# Substitutions in an antibody Fv modelled against a Pseudomonas carrier domain

An aspartate in a loop, just beyond a helix ending in arginine, lysine, lysine and tyrosine, was the landmark of this site on a carrier domain-containing protein from Pseudomonas. The binder was an antibody Fv. All structures and binding effects described here were predicted by computation, and none was measured.

Target sequence: MLEDTLKADITADYTAWIEEALENPVAQDENFLDVGGNSMIALELNKRLRKKYDIEVSIEKLFNKSIADAINHSLNQ

Starting Fv: VH: QVQLQQSGAELVKPGASVKLSCKASGYTFTEGKMNWVRQRPEQGLEWIGWIYPANGDTQYNEKFKGKATLTTDTSSSTAYMQLSRLTSEDSAVYFCARRKYLPINDYWGQGTLVTVSA VL: DIVMTQSPATLSVTPGDRVSLSCRASQSVRAWLHWYQQKSHESPRLLIKYAKALESGIPSRFSGSGSGSDFTLSINSVEPEDVGVYYCQNTYGETPTFGAGTKLELK

Folding the sequences together gives this model.
């Protein structure tokens, strides 16, 4: 329960950062590449995650899964 | 067992600099960040900054930019903080604290007393 | 910076009392709020993490509640060894900030 709350906070930040970079709304169940993401944005997002939360997301998961699934994979380490 | 062993007390004159150390053991030094925190007499706790030993990245509380400089030596698992241009306002106990994943300070050093006096 | 305001500044109690310590944030910190205990001449010790989670090895008489901007640390039956200063800390903001502390002392 507490872990789910922390996951939700991190996922909300990450989604907001994607929206900021793309200047468009993004749903968590969408794929990062499908919404206009690219490798440069993905690397910058990982810098922000490492700085704020001491985590990073697998670029492979981000490109091949939904945004939500990629974050969840990183948090279920 | 995680341990953070800090260097001994310092008595220094105004205008001088001091370099404090924090030796880590019981975990992989490069896997986490190290926080530094100040506690002045009869006052609370102030975050100074963190350093990430894996790559040397730092973040400072704006209040301490120009005052504190954080470095590490990964070969000895030691974090350092240099305090420059000391004044009596810098007299305090200085702690290092391990930053745990999903940031939290779970282990603290014993503190180093710095006394700045003329 | 997010300002953390703790009250009361000092709390005088008798062993066995139930006590509550308040921590308020100047803006929402969600659940990224932690409590530390510092006994005389010691370093701080983590008590409660993420507002409500008890750190391993901490007695069950301690508990945390709240979210957003209003938080409480509770001790359901104070013991003499609980004397010390209690600090809240937020880690939601870019600059982690501590409250000024609540000193718990015996009458």
């Amino acid at each position: 329960m507490l872990e789910d709350t922390l996951k939700a906070d991190i996922t909300a930040d990450y989604t907001a950062w994607i929206e900021e970079a793309l200047e468009n709304p993004v749903a968590q169940d969408e794929n990062f590449l499908d919404v206009g993401g690219n490798s440069m944005i993905a690397l910058e997002l990982n810098k922000r995650l490492r700085k704020k939360y001491d985590i990073e997301v697998s670029i492979e998961k981000l490109f091949n899964k939904s945004i939500a699934d990629a974050i969840n994979h990183s948090l279920n380490q | 067992q995680v341990q953070l062993q800090q260097s001994g007390a310092e008595l220094v004159k105004p205008g001088a600099s001091v370099k404090l150390s924090c030796k880590a053991s019981g975990y992989t030094f490069t896997e986490g960040k190290m926080n530094w925190v100040r506690q002045r007499p009869e006052q609370g706790l102030e975050w100074i900054g963190w350093i990430y030993p894996a790559n040397g990245d730092t973040q400072y509380n704006e209040k301490f930019k120009g005052k504190a400089t954080l470095t590490t030596d990964t070969s000895s698992s030691t974090a350092y903080m240099q305090l420059s241009r000391l004044t009596s306002e810098d007299s305090a106990v200085y702690f290092c604290a391990r930053r745990k994943y999903l940031p939290i300070n779970d282990y603290w050093g014993q503190g180093t007393l710095v006394t700045v006096s003329a | 910076d997010i300002v953390m305001t703790q009250s009361p500044a000092t709390l005088s109690v008798t062993p066995g009392d139930r006590v509550s310590l308040s921590c308020r944030a100047s803006q929402s910190v969600r659940a990224w709020l932690h409590w530390y205990q510092q006994k005389s001449h010691e370093s701080p010790r983590l008590l409660i993490k993420y507002a409500k989670a008890l750190e391993s090895g901490i007695p069950s008489r301690f508990s945390g509640s709240g979210s957003g901007s209003d938080f409480t640390l509770s001790i359901n039956s104070v013991e003499p060894e609980d004397v010390g200063v209690y600090y809240c800390q937020n880690t939601y903001g870019e600059t982690p900030t501590f409250g000024a502390g609540t000193k718990l002392e015996l009458k």

Heavy- and light-chain residues carry the prefixes H: and L:, and target residues have none. Numbering is sequential along each chain.

In the starting model, H:K33 and H:R99 formed salt bridges with that aspartate, D54, while the light chain lay against L6, D9, I10 and Y53. Each candidate was built from, and compared with, the parent sequence, meaning the best design up to that point.

## 1. H:N105->L + L:A53->T

Neither H:N105 in CDR-H3 nor L:A53 in CDR-L2 had a lasting contact with the target. The modelled interface improved, and this candidate became the parent sequence.

The leucine also stayed clear of the target, and the threonine only grazed E3. Nearby, the backbone of H:L102 gained a hydrogen bond to D54. An indirect adjustment of CDR-H3 may have helped, but neither substitution could be credited alone.

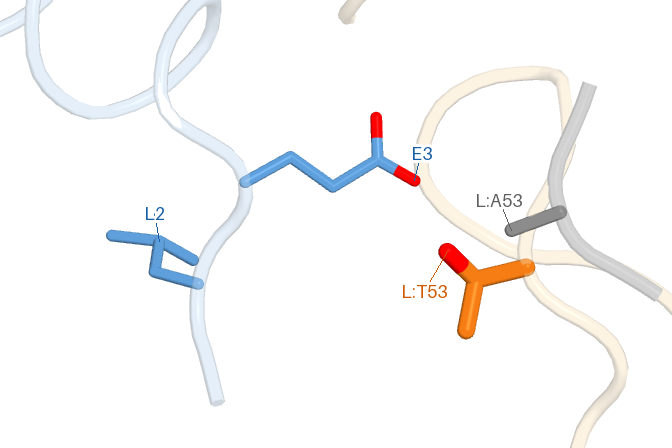
L:A53->T beside L2 and E3, with the old side chain in gray, the new one in orange and target residues in blue. Throughout, dashed lines are the polar contacts of just the one model drawn; the text follows the consensus of the predictions, so the two can differ.

## 2. H:L102->V

H:L102 in CDR-H3 rested against L2 and Y53, and its backbone hydrogen-bonded to D54 and the backbone of Y53. With valine, predicted binding was much weaker.

The new residue merely brushed those target residues and lost the hydrogen bonds, although L:Y50 picked up contact with L2. Valine is shorter than leucine and branches closer to the backbone, so it probably could not fill the same hydrophobic space.

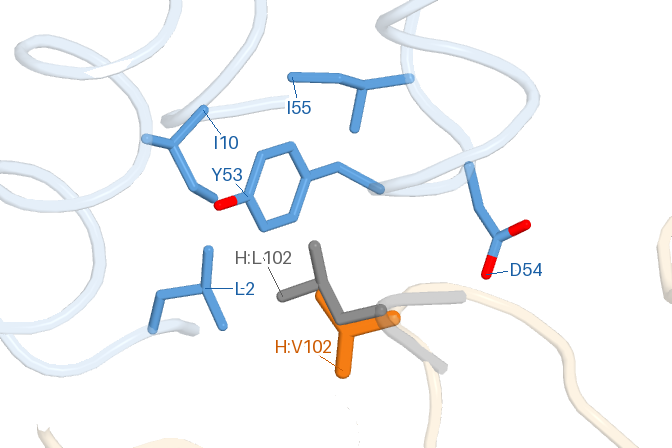
H:L102->V with L2, I10, Y53, D54 and I55.

## 3. H:P103->N + L:R30->Y

H:P103 in CDR-H3 lightly touched K52, Y53 and D54, while L:R30 in CDR-L1 lay against D9 and formed a salt bridge with it. By the model, this candidate was far less likely to bind.

It could not be placed reliably on the target, leaving no new contacts to interpret. Tyrosine cannot replace arginine's positive charge opposite D9, which was a plausible cause, though the asparagine may have contributed.

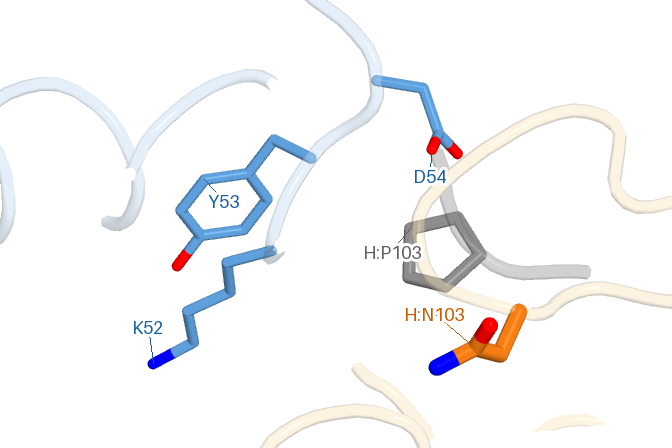
H:P103->N near K52, Y53 and D54, with the variant laid onto the earlier design's pose.

## 4. H:Y101->G + L:W32->F

H:Y101 in CDR-H3 leaned on I55. L:W32 in CDR-L1 covered L6, D9, I10 and Y53 and hydrogen-bonded to D9. The modelled interface deteriorated sharply.

No dependable binding arrangement emerged. Glycine removed an entire aromatic side chain, and phenylalanine lacks both the breadth of tryptophan and its hydrogen-bonding ring NH. Either loss could have been responsible.

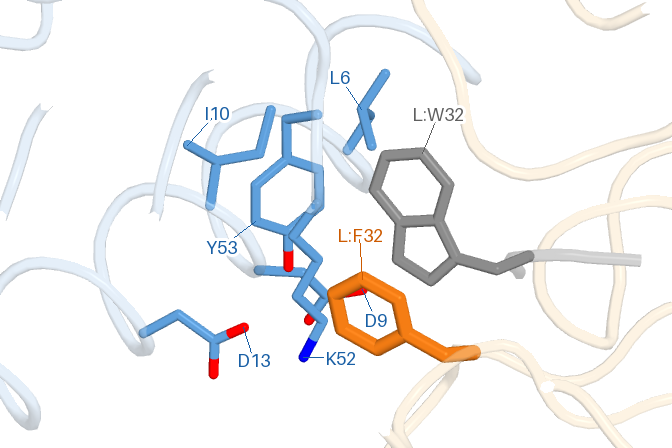
L:W32->F with L6, D9, I10, D13, K52 and Y53.

## 5. H:R99->H + L:A31->Q

H:R99 in CDR-H3 lay against D54, formed a salt bridge with it and hydrogen-bonded to the backbone of K51 and K52. L:A31 in CDR-L1 only skimmed L6 and D9. The modelled interaction got much weaker.

The position of the Fv on the target became uncertain. Histidine was the likelier culprit: shorter and mostly neutral, it would struggle to reach both the aspartate and the backbone carbonyls at the end of the helix.

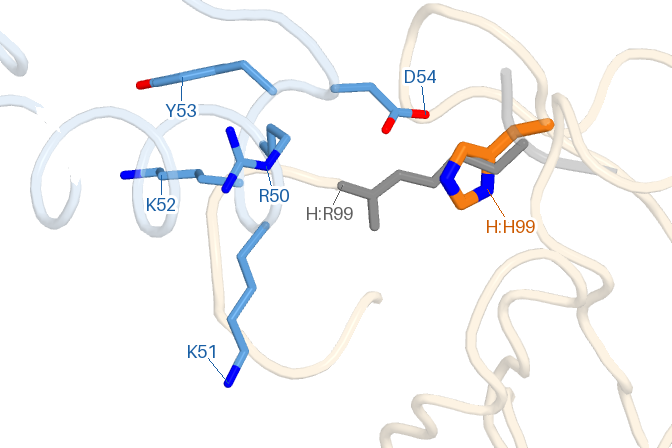
H:R99->H with R50, K51, K52, Y53 and D54.

## 6. H:K100->Y + L:L33->F

H:K100 in CDR-H3 had marginal contact with D54, and L:L33 in CDR-L1 had no persistent target contact. Predicted binding was stronger, so both substitutions were carried forward.

The new aromatic residues touched the target no more than the old ones had. H:K33 gained packing against K51 while H:Q59 lost it. These contacts did not explain the gain, although the rings might have supported the loops from within the Fv.

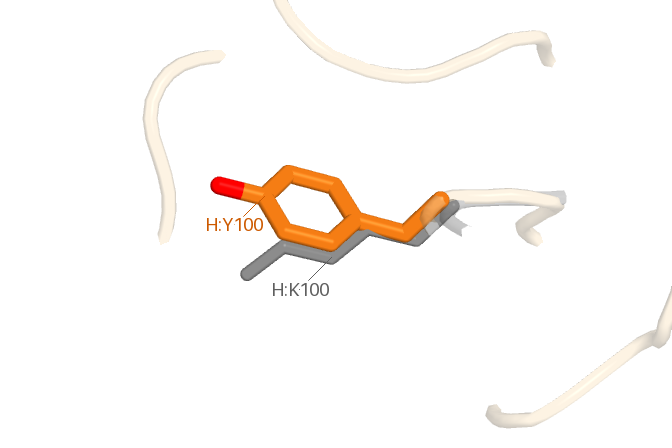
H:K100->Y, with no target residue close enough to be drawn.

## 7. H:Y101->R

This candidate changed only the CDR-H3 tyrosine that rested on I55. The modelled interface deteriorated.

Arginine made a hydrogen bond to the backbone of S74 but gave up the I55 contact, and H:K33 no longer packed against K51. A flexible, charged side chain was apparently a poor exchange for a ring covering a hydrophobic residue.

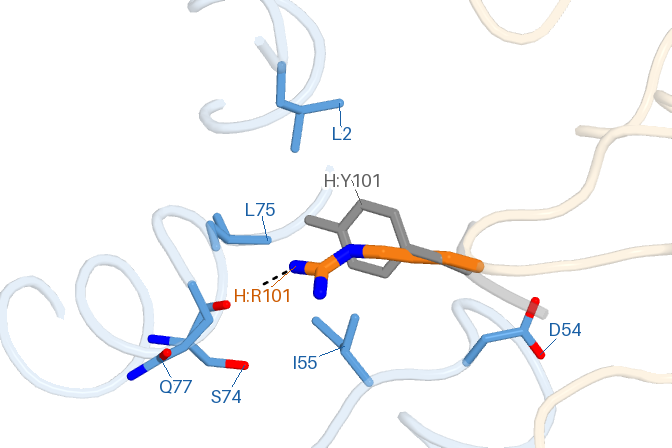
H:Y101->R with L2, D54, I55, S74, L75 and Q77.

## 8. H:Y101->P

The same tyrosine, still against I55 in the parent sequence, was replaced with proline. The model made this candidate much less likely to bind.

Proline only grazed Y53 and D54. Its neighbour H:L102 lost both its packing and its backbone hydrogen bond with Y53, and H:K33 lost its packing on K51. A new contact between L:Y92 and K52 did not compensate. Besides removing the aromatic ring, proline probably bent the loop away from its fit.

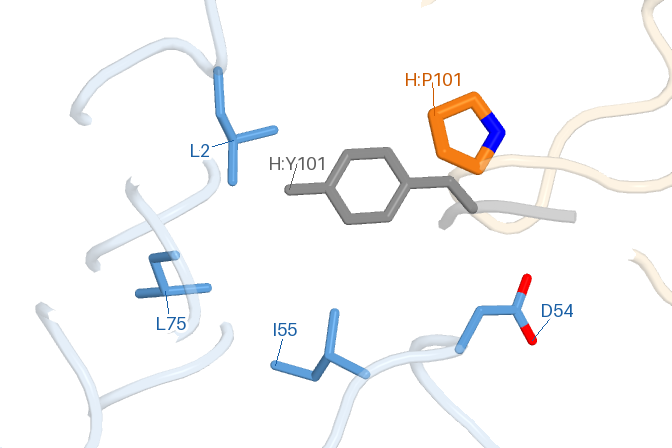
H:Y101->P with L2, D54, I55 and L75.

## 9. H:Y52->N + H:Y100->E

Both tyrosines were peripheral, with H:Y52 in CDR-H2 just reaching R50 and H:Y100 in CDR-H3 just reaching D54. Predicted binding came out far weaker.

The asparagine kept no regular target contact, and the glutamate stayed marginally in touch with D54. H:L102 lost its backbone hydrogen bond with Y53, and H:K33 its packing on K51. Repulsion between the glutamate and D54, or loss of aromatic support for the loops, could have accounted for this.

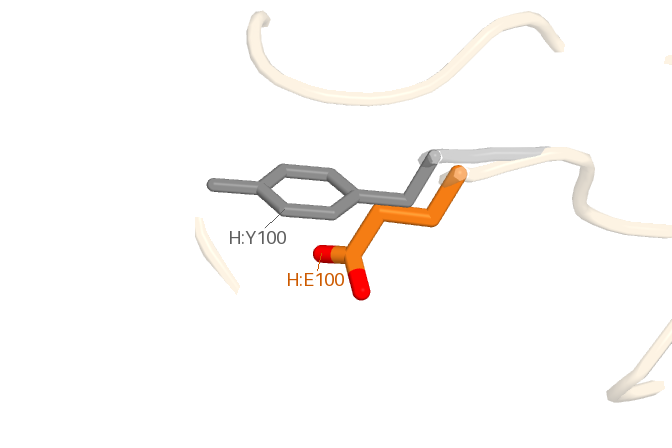
H:Y100->E, with no target residue near enough to appear.

## 10. H:W50->Y

H:W50 in CDR-H2 lay against K51. With tyrosine there, the modelled interaction was essentially unchanged, and the parent sequence was kept.

The smaller ring touched K51 only lightly, suggesting that close packing from this position contributed little.

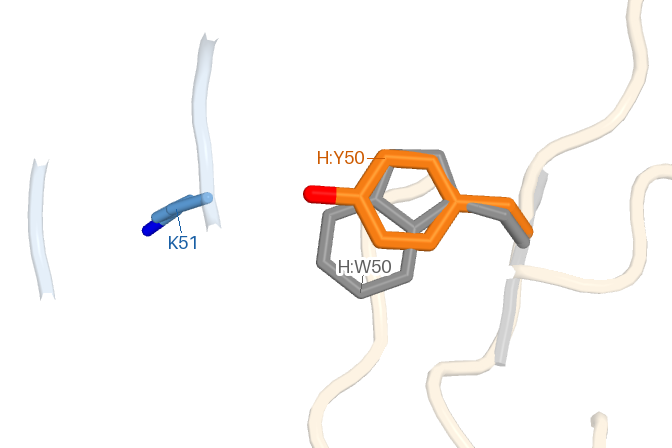
H:W50->Y beside K51.

## 11. H:P103->G + L:Y50->W

H:P103 now rested against Y53, and L:Y50 in CDR-L2 against L2 and L6. The modelled interaction got stronger, and the candidate became the parent sequence.

Glycine supplied a backbone hydrogen bond to D54, while tryptophan kept the contacts with both leucines. H:L102 gained packing against I55 and L75, and L:R30 against T5. Proline has no backbone NH, so replacing it plausibly freed a donor for D54. The larger ring may also have covered the leucines better, and the two effects were not separated.

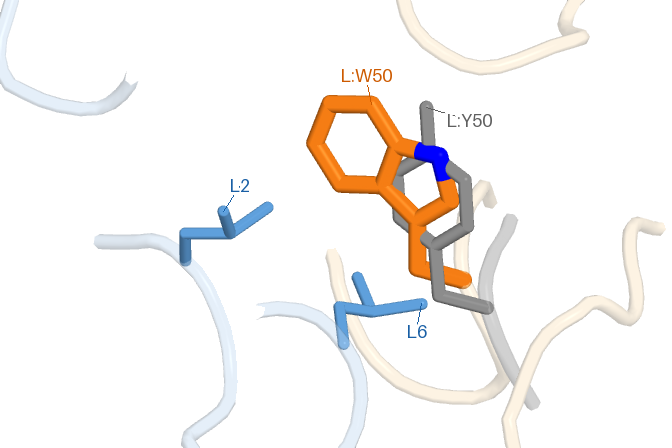
L:Y50->W with L2 and L6.

## 12. H:G103->Q

The newly introduced glycine held D54 through its backbone alone. Glutamine improved the modelled interface further and was carried forward.

It kept that bond and added another to the backbone of K52, which probably explained the gain. The shorter amide, asparagine, had fared badly here in candidate 3, but alongside the loss of L:R30, so the two could not be compared directly.

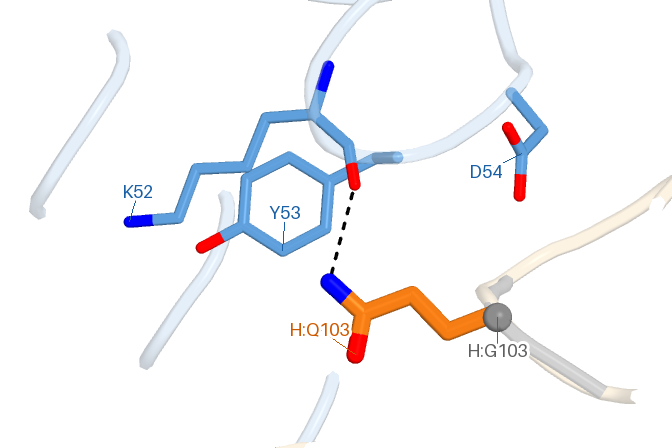
H:G103->Q with K52, Y53 and D54.

## 13. L:A31->Q + L:K52->A

L:A31 by now sat against T5, whereas L:K52 in CDR-L2 had no sustained target contact. Predicted binding stayed about level, and neither substitution was kept.

Glutamine reached both T5 and L6, but L:R30 lost T5, and the alanine remained out of contact. Tolerance of glutamine here supported the inference that H:R99->H had caused the decline in candidate 5.

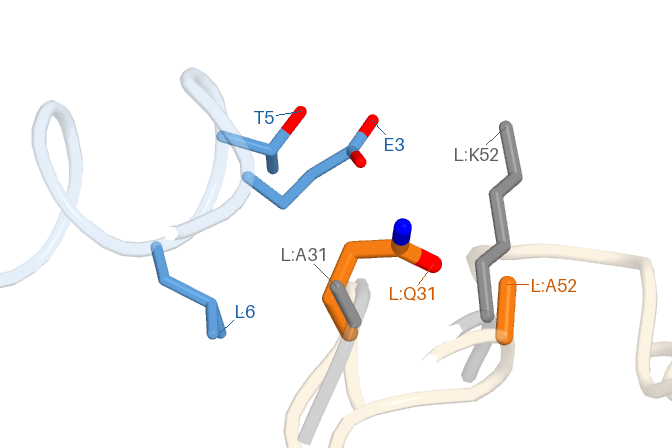
L:A31->Q + L:K52->A, shown with E3, T5 and L6.

## 14. H:K33->Q + H:L102->V

H:K33 in CDR-H1 formed a salt bridge with D54, lay along K51 and hydrogen-bonded to the backbone of R50. H:L102 nestled against Y53, I55 and L75, with backbone hydrogen bonds to Y53 and D54. This candidate was less likely to bind, by the model.

Glutamine offered only a hydrogen bond to the backbone of K51. Valine kept the backbone bonds this time, but packed against L2 instead of leucine's partners. H:Y101 lost a hydrogen bond it had acquired to the backbone of L75, while H:Q103 gained contact with Y53 and L:A31 with L6. The missing charge and the reduced hydrophobic reach could both have mattered.

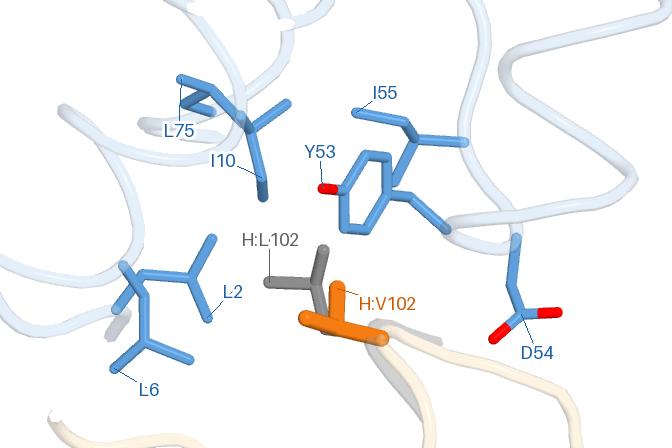
H:L102->V with L2, L6, I10, Y53, D54, I55 and L75.

## 15. H:Y100->N + L:W32->F

H:Y100 still only brushed D54, and L:W32 still spanned L6, D9, I10 and Y53 with its hydrogen bond to D9. The modelled interface deteriorated severely.

No trustworthy placement was found. Both candidates carrying L:W32->F ended this way, which pointed to the tryptophan. However, both replacements of H:Y100 had also accompanied large declines, and neither position was changed alone.

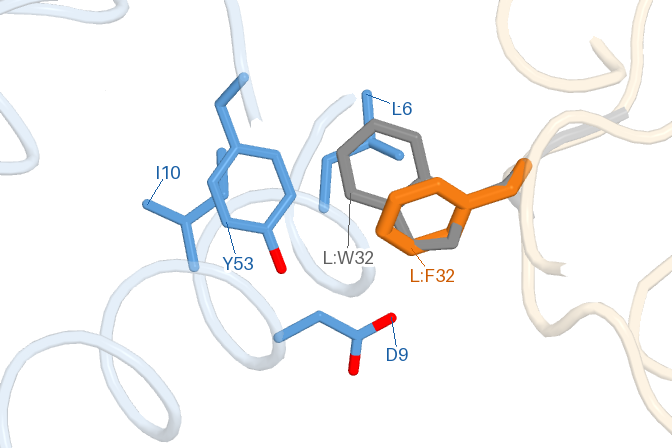
H:Y100->N + L:W32->F at the light-chain site near L6, D9, I10 and Y53, with the variant laid onto the earlier design's pose.

## The final design

Candidate 12 was the best overall, with a confidently modelled interface and much stronger predicted binding than the starting Fv. It carried H:K100->Y + H:P103->Q + H:N105->L + L:L33->F + L:Y50->W + L:A53->T.

Final Fv: VH: QVQLQQSGAELVKPGASVKLSCKASGYTFTEGKMNWVRQRPEQGLEWIGWIYPANGDTQYNEKFKGKATLTTDTSSSTAYMQLSRLTSEDSAVYFCARRYYLQILDYWGQGTLVTVSA VL: DIVMTQSPATLSVTPGDRVSLSCRASQSVRAWFHWYQQKSHESPRLLIKWAKTLESGIPSRFSGSGSGSDFTLSINSVEPEDVGVYYCQNTYGETPTFGAGTKLELK

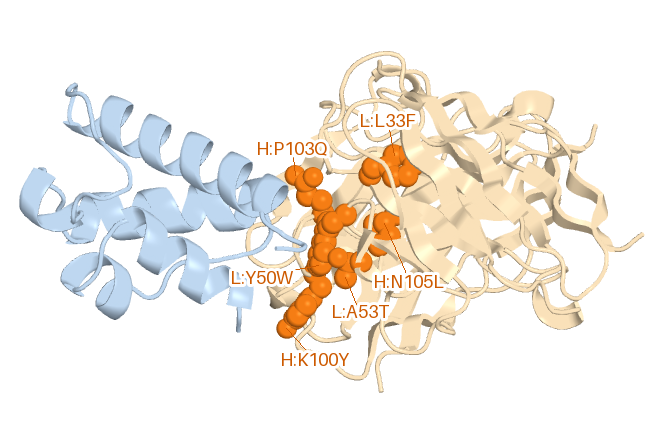
The final complex, with the target in pale blue, the binder in pale orange and side chains that differ from the start as orange spheres.

## What the target wanted from a binder

Around D54 and the helix end at R50 to K52, the predictions favored positive charges and hydrogen-bond donors: lysine at H:33, arginine at H:99, and glutamine, with its free backbone NH, at H:103. Beside these, they favored tyrosine at H:101 against I55 and leucine at H:102 against Y53, I55 and L75.

On the light-chain side, they favored arginine at L:30 opposite D9, tryptophan at L:32 across L6, D9, I10 and Y53, and a large aromatic ring at L:50 over L6. The evidence for these positions, as for H:33 and H:99, came from paired substitutions. H:50 and L:31 tolerated the alternatives described above.

The predictions argued most directly against valine at H:102 and proline or arginine at H:101. Less certainly, they disfavored removing the positive charges facing D54 and D9, shrinking L:W32, or replacing H:Y100 with an acidic or small polar residue.